The target is UPF0159 protein Ta1429 from Thermoplasma acidophilum.

Target sequence: EKVRLIKYSNEREEMQKVLALLMYPFAEDASGIISRIKAMELSEASAILERIRDLRKNRRMKVGRPFEAVNYVFEVTTNYGAFRDLQRHRFLSIVRKPLTVSYGFDVPPIIAKMPDLSEEYAEAMKDAERVYRIIKERYGAWIAQYAVPFAYRYPVVFTTNLAEATYFIELRSTPQAHFDLRDIAIRMYNEIKSVHPSLAGIIKFV

Starting nanobody (VHH), numbered sequentially along the chain: QVQLVESGGALVQPGGSLRLSCAASGFTFSSYTMKWYRQAPGKEREWVAGINGDEGYTSYEDSVEGRFTISRDDARNTVYLQMNSLKPEDTAVYYCTKDYYKGNEWYTSFYWGQGTQVTVSS

Computed backbone of the complex, before any changes:
């Protein structure tokens, strides 16, 4: 899978935490807020989040620091170029495996349009794979990774929060974004929506 | 061991309806979020709909919202996808899966059924 959401928490608990943080600056009594939020029906909590969503008029309006309390772990399998762009987001904690030939490679669109050049490209990638396997057998995977072309894909695990994920998704889902990164952003959005449908509502400009 | 068996796929005309079923076994069904994915020829598998196990909340990919309805019957360990107003672009193999993080466990695998073919003729 190109994008996997591999860790998240129960939505009701995450919503309660976000609402408590949103309401705290306006309350005289913290215990009163906690009691109200615990008694709140999920539909009421969702309605509050929808009103916050409605107040965001454009993608430059950030969602606010309470949404930093909602955390996710993603695994993304992509080429080096897209990975470099993912790294530009400062709040991502990123862990990667050594480069390998096990996940296949990407063909640049300009090469894909030219059948003869595509075949030569694929043969060059197969040659690099053969060299990688020889080096790996003889010297191990860490040394062999220097034989892996940048077109090869590899999995990266990173952590993020809902505030940063919203910023990333809304920034990179535009038609102007690089195709690989736009596809990753949309898939991250759908993964969040599939497990946190109410909280995903804050991600407005997809 | 986890088993997911999809059924109900068929050939239908545009504008038609279908109801897909996914029979589940090998896990505590009521505790898990259940999802539908689809894969059209030459495309990657894409999320379609989800329903959580606790609150029963549903979610849908934008292109199917308003047309598809996911539901579950915990007594029968079955999740359903009611598909209305079908379009040629809905043609795909449809898969169900379970997806849930619980406690300190990391979600480390997808369990996929064999899939069921839906074809909407133009």
């Amino acid at each position: 899978e190109k994008v996997r959401l591999i860790k998240y928490s129960n939505e009701r608990e995450e919503m309660q935490k976000v609402l408590a943080l949103l309401m705290y600056p306006f309350a005289e009594d913290a215990s009163g807020i906690i009691s109200r939020i615990k008694a709140m029906e999920l539909s009421e909590a969702s309605a509050i989040l929808e009103r916050i969503r409605d107040l965001r008029k454009n993608r430059r309006m950030k969602v606010g620091r309470p949404f930093e309390a909602v955390n996710y772990v993603f695994e993304v399998t992509t080429n080096y170029g897209a990975f470099r762009d993912l790294q530009r987001h400062r709040f991502l904690s990123i862990v990667r495996k050594p480069l390998t030939v096990s996940y296949g490679f990407d063909v640049p669109p300009i090469i894909a349009k030219m059948p003869d050049l595509s075949e030569e490209y694929a043969e060059a990638m197969k040659d690099a794979e053969r060299v990688y396997r020889i080096i790996k057998e003889r010297y191990g995977a860490w040394i062999a990774q220097y034989a892996v072309p940048f077109a090869y894909r590899y999995p990266v695990v990173f952590t993020t929060n809902l505030a940063e994920a919203t910023y990333f998704i809304e920034l990179r889902s535009t038609p102007q974004a690089h195709f690989d990164l736009r596809d990753i952003a949309i898939r991250m959005y759908n993964e969040i929506k599939s497990v946190h449908p109410s909280l995903a509502g804050i991600i407005k400009f997809v | 061991q986890v088993q997911l068996v999809e059924s109900g796929g068929a050939l239908v005309q545009p504008g038609g309806s279908l109801r897909l079923s996914c029979a589940a076994s090998g896990f505590t069904f009521s505790s898990y979020t259940m999802k539908w994915y689809r894969q059209a020829p030459g495309k990657e598998r894409e999320w379609v709909a989800g329903i959580n196990g606790d609150e029963g909340y549903t979610s849908y990919e934008d292109s199917v919202e308003g047309r598809f309805t996911i539901s579950r019957d915990d007594a029968r360990n079955t999740v359903y996808l009611q598909m209305n107003s079908l379009k040629p672009e809905d043609t795909a193999v449809y898969y169900c899966t379970k997806d849930y993080y619980k406690g300190n466990e990391w979600y480390t695998s997808f369990y996929w059924g064999q899939g069921t073919q839906v074809t909407v003729s133009s």

However plausible they look, the structures and binding effects here are computed, not measured.

The first mutant is N52E, in the binder's CDR2, where the asparagine has no consistent contact with the target. Predicted binding stays about level, so the starting design remains the incumbent. The glutamate reaches target P197 but also sits near target E11, and repulsion between the two acids may cancel what the packing adds.

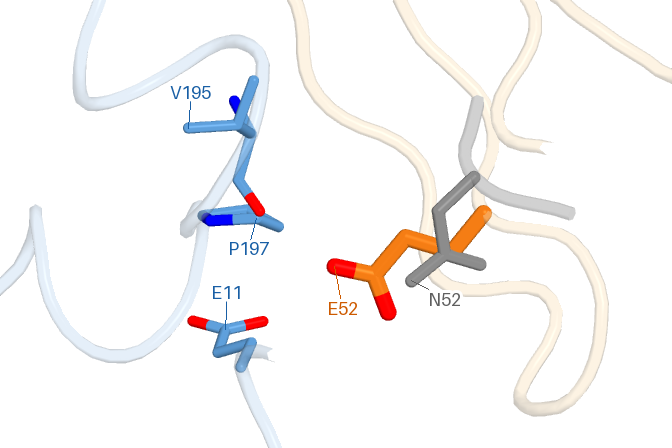
N52E near target E11, V195 and P197, with the old side chain in gray, the new one in orange and target residues in blue. Only one of the repeated predictions is pictured each time, with dashes for its possible hydrogen bonds; the text follows the consensus of the predictions, so the two can differ.

N52H puts a histidine in place of the same unengaged asparagine. This is predicted to leave binding much as it was, and it is not kept. H52 lies against target P197 and hydrogen bonds to the backbone of V195. Contacts shift elsewhere too: binder E44 gains a salt bridge to target R153, while binder Y107 loses its backbone hydrogen bond to target I6. The gains and losses probably even out.

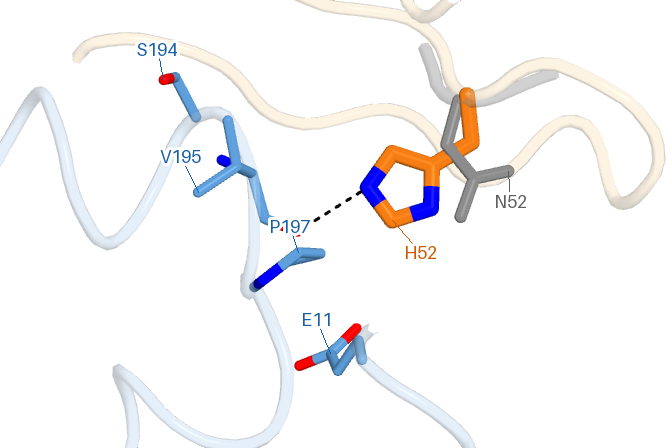
N52H with target E11, S194, V195 and P197.

D99E lengthens a CDR3 aspartate that lies close to another negative charge, target E191. The change is predicted to diminish binding severely and is dropped. The mutant cannot be placed reliably on the target, so there are no new contacts to explain this. The extra methylene may crowd the site or push the two acids closer together.

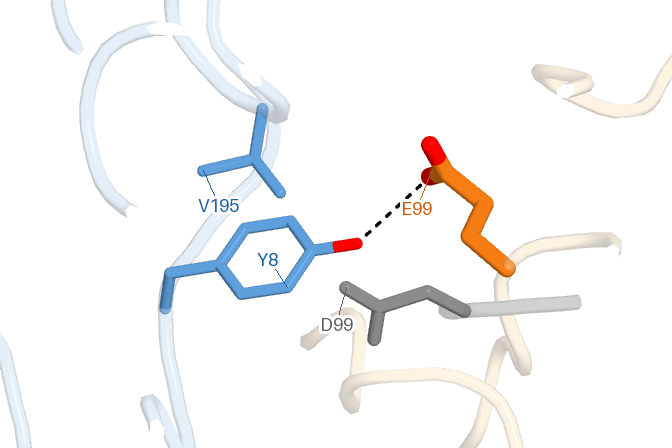
D99E with target Y8 and V195.

N52T returns to the CDR2 asparagine that lacks a steady partner. Threonine is predicted to boost binding, and this mutant becomes the incumbent. T52 rests on target P197, binder Y57 takes over from S59 in touching that proline, and framework R45 gains a salt bridge to target E1. Glutamate and histidine also reached P197, so that contact alone cannot be the explanation. A small, uncharged, beta-branched side chain may simply make it at less cost.

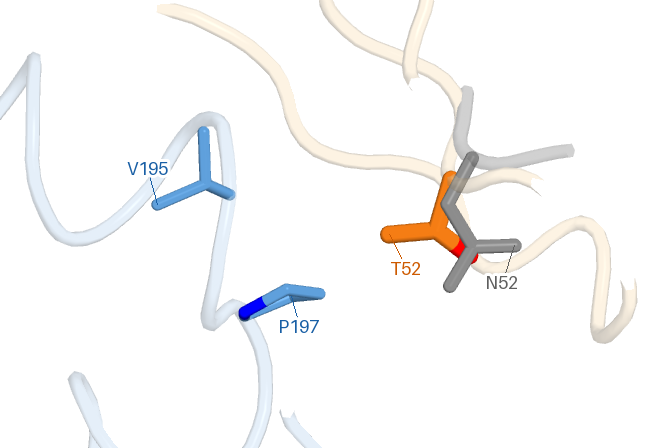
N52T beside target V195 and P197.

S59N alters a CDR2 serine that sits against target K193 and hydrogen bonds to its backbone. Predicted binding diminishes sharply, so the serine stays. No dependable bound structure emerges. A reasonable guess is that the short hydroxyl fits a tight spacing to the target backbone that the longer amide cannot match.

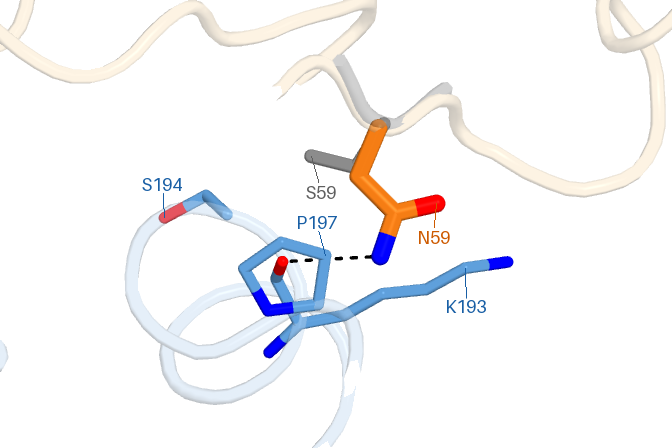
S59N with target K193, S194 and P197.

K35H+Y107L changes two loops at once. In the incumbent, CDR1 K35 forms a salt bridge with target E191 and both touches and hydrogen bonds to S194, while CDR3 Y107 leans on target I6. Together the changes are predicted to diminish binding greatly, and neither is kept. The model finds no convincing arrangement for the complex. Histidine, shorter and mostly neutral, would be a poor partner for E191, but the blame cannot be divided between the two changes.

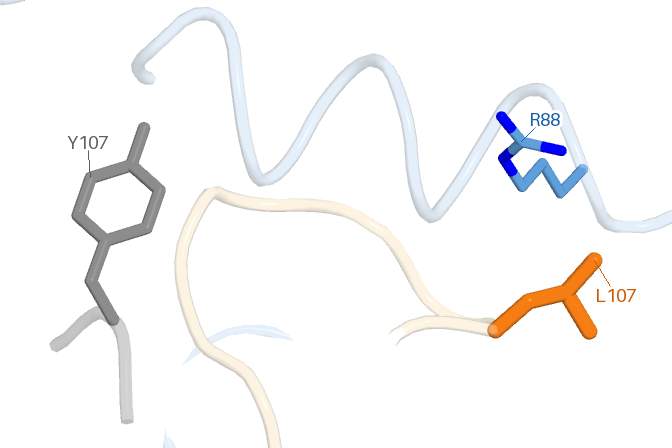
Y107L from K35H+Y107L, with target R88 and the old binder overlaid on the new pose.

K35R+F110W replaces the same lysine, the partner of target E191 and S194, along with a CDR3 phenylalanine that touches target R4. The pair is predicted to boost binding by a wide margin, giving a new incumbent that also retains T52. R35 keeps the E191 salt bridge and the packing on S194. W110 spreads across target E1, R4, L5 and E191 and hydrogen bonds to the L5 backbone. Nearby, binder E105 engages target K7 and S9, and binder W106 trades its contacts with K7 and V73 for a backbone hydrogen bond with Y8. The indole's larger surface and NH donor offer a plausible explanation, though neither change is tested alone.

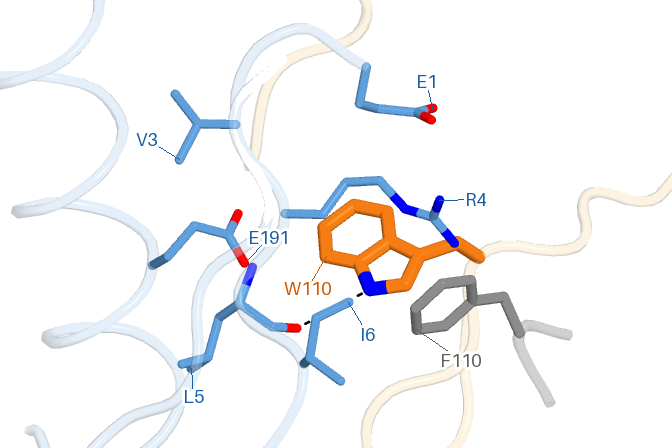
F110W from K35R+F110W, among target E1, V3, R4, L5, I6 and E191.

R35Q+W110F puts a neutral amide in place of the arginine paired with target E191, and restores phenylalanine where tryptophan covers E1, R4, L5 and E191. Binding is predicted to diminish steeply, so R35 and W110 remain. The mutant has no trustworthy pose. It differs from the earlier N52T incumbent only in having glutamine instead of lysine at 35, which suggests that a long, positive side chain matters there.

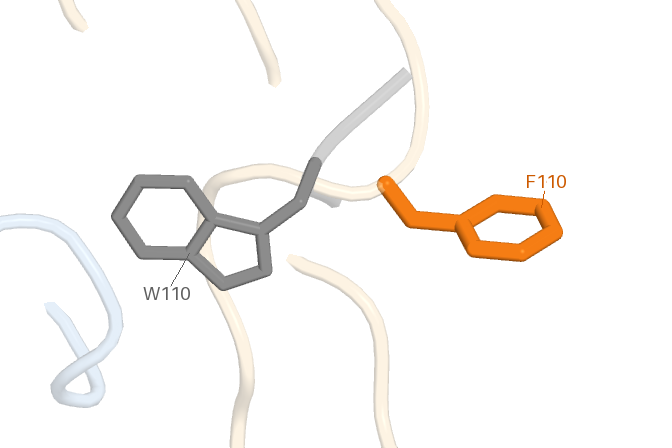
W110F from R35Q+W110F, with the old binder laid over the new pose and no target residue near enough to draw.

W106S swaps out a CDR3 tryptophan that lies against target Y8 and S9 and pairs with Y8 backbone to backbone. The prediction is for greatly diminished binding, and the incumbent stands. No well-defined complex is modelled. Serine could in principle make the same backbone bond, so the ring probably supplies packing or holds the loop in shape.

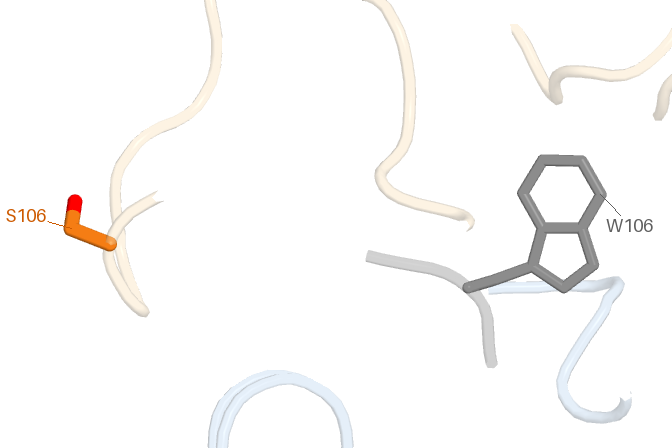
W106S, with the old binder superimposed on the new pose and no target residue within drawing distance.

Next door, E105L replaces the glutamate that touches target K7 and hydrogen bonds to S9. Leucine is predicted to diminish binding heavily and is discarded. Without a reliable pose the cause is uncertain, but its side chain can neither accept that hydrogen bond nor complement the lysine's charge.

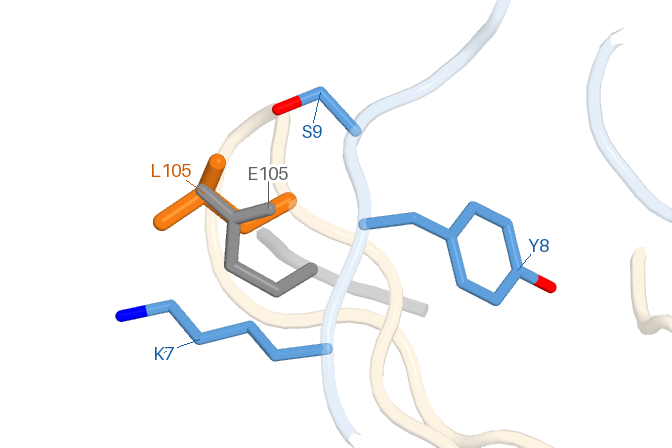
E105L alongside target K7, Y8 and S9.

E55W changes a CDR2 glutamate that forms a salt bridge with target R12 and contacts L42. Predicted binding hardly moves, and E55 is retained. The tryptophan lies across target R12, M15 and L42, while binder R35 and Y57 pick up contacts of their own. The added packing seems roughly to repay the lost salt bridge.

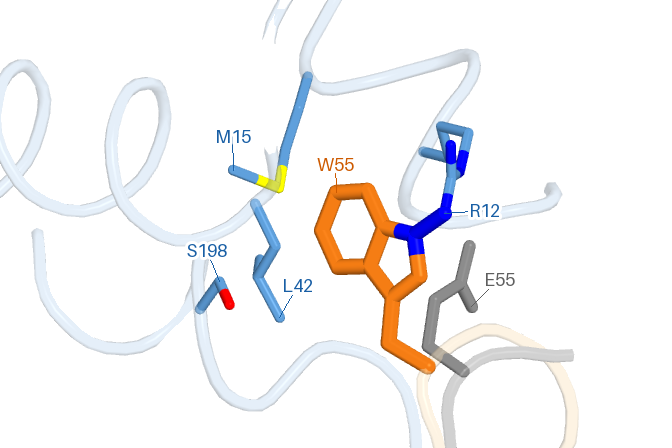
E55W with target R12, M15, L42 and S198.

Y57G removes the CDR2 ring that rests on target L42. The change is predicted to be about neutral for binding and is not carried forward. Glycine only grazes target P197, which suggests that the tyrosine contributes little on balance.

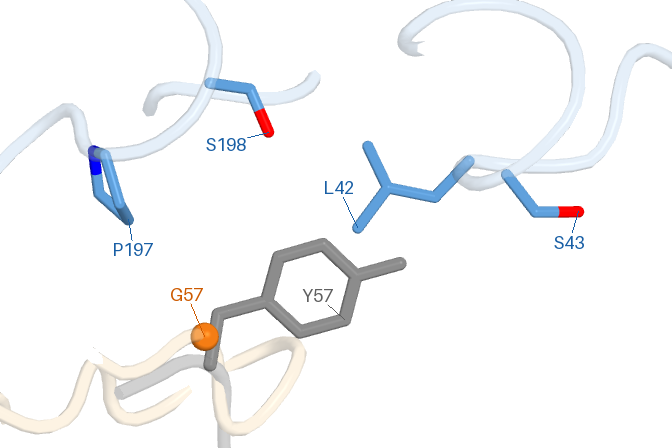
Y57G near target L42, S43, P197 and S198.

Y57L exchanges that tyrosine, still against target L42, for a branched aliphatic residue. A slight boost in binding is predicted, enough to make this the incumbent. L57 touches both L42 and P197, so it may fit this nonpolar patch a little more neatly. The small effect agrees with glycine being tolerated here.

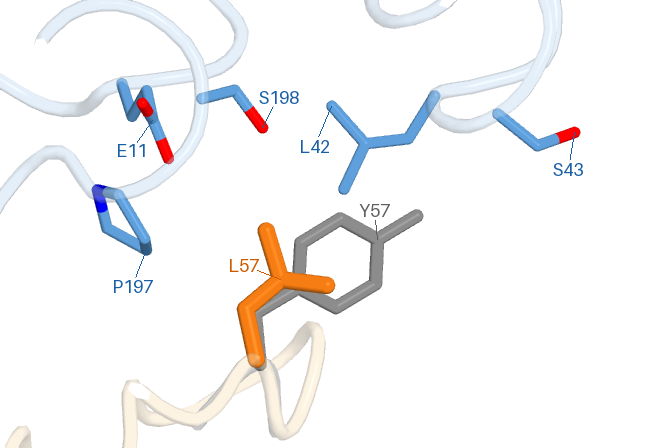
Y57L with target E11, L42, S43, P197 and S198.

Y107E puts an acid in place of the CDR3 tyrosine, which in this incumbent lies against target K7. It is predicted to diminish binding markedly, and the tyrosine stays. E107 finds no lasting partner, despite the lysine's opposite charge. Binder Y100 gains contacts with target R4 and L5, but binder E55 loses R12 and L42, and E44 no longer rests on R187. Losing the ring may alter how the whole nanobody sits.

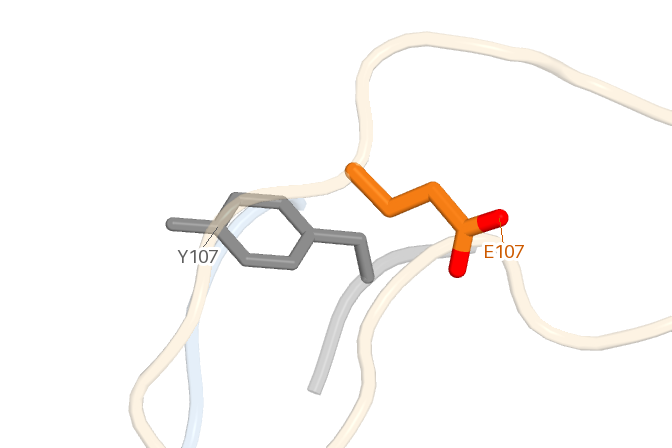
Y107E, with the old binder placed on the new pose and no target residue close enough to show.

The best design overall is the Y57L incumbent, which carries K35R+N52T+Y57L+F110W. Its interface is modelled with confidence, and together these changes are predicted to boost binding greatly over the start.

Final sequence: QVQLVESGGALVQPGGSLRLSCAASGFTFSSYTMRWYRQAPGKEREWVAGITGDEGLTSYEDSVEGRFTISRDDARNTVYLQMNSLKPEDTAVYYCTKDYYKGNEWYTSWYWGQGTQVTVSS

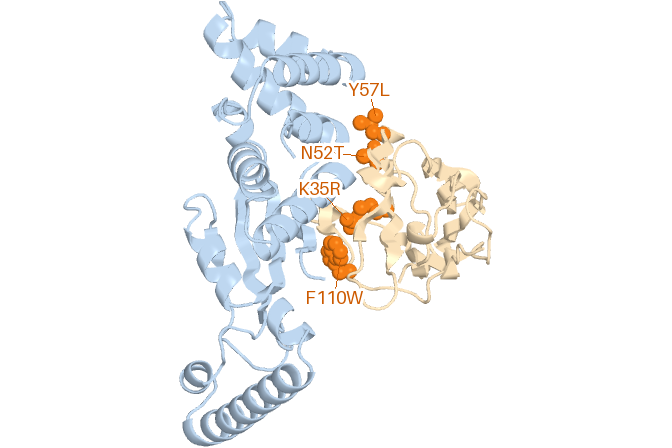
The final complex, with the target in pale blue, the binder in pale orange and side chains that differ from the start as orange spheres.

For this target, the predictions favor a binder that holds both the N-terminal strand and the helix around E191. Along the strand, they favor tryptophan at binder position 110, aromatics at 106 and 107, and a polar partner for target K7 and S9 such as E105. The backbones of binder W106 and T108 pair with target Y8 and I6. At the helix, they favor a long, positive residue at binder 35 facing target E191, supported by framework Y37, W47 and D62. The short binder side chains S59 and D99, which in the final model hydrogen bond to target K193 and Y8 respectively, are best left alone.

The patch around target L42 and P197 is more forgiving. Threonine is preferred at binder 52 and leucine slightly at 57, while either glutamate or tryptophan serves at 55. The changes to avoid, going by the predictions, are removing the charge at 35, lengthening 59 or 99, putting leucine at 105, and trading the CDR3 aromatics for small or acidic residues.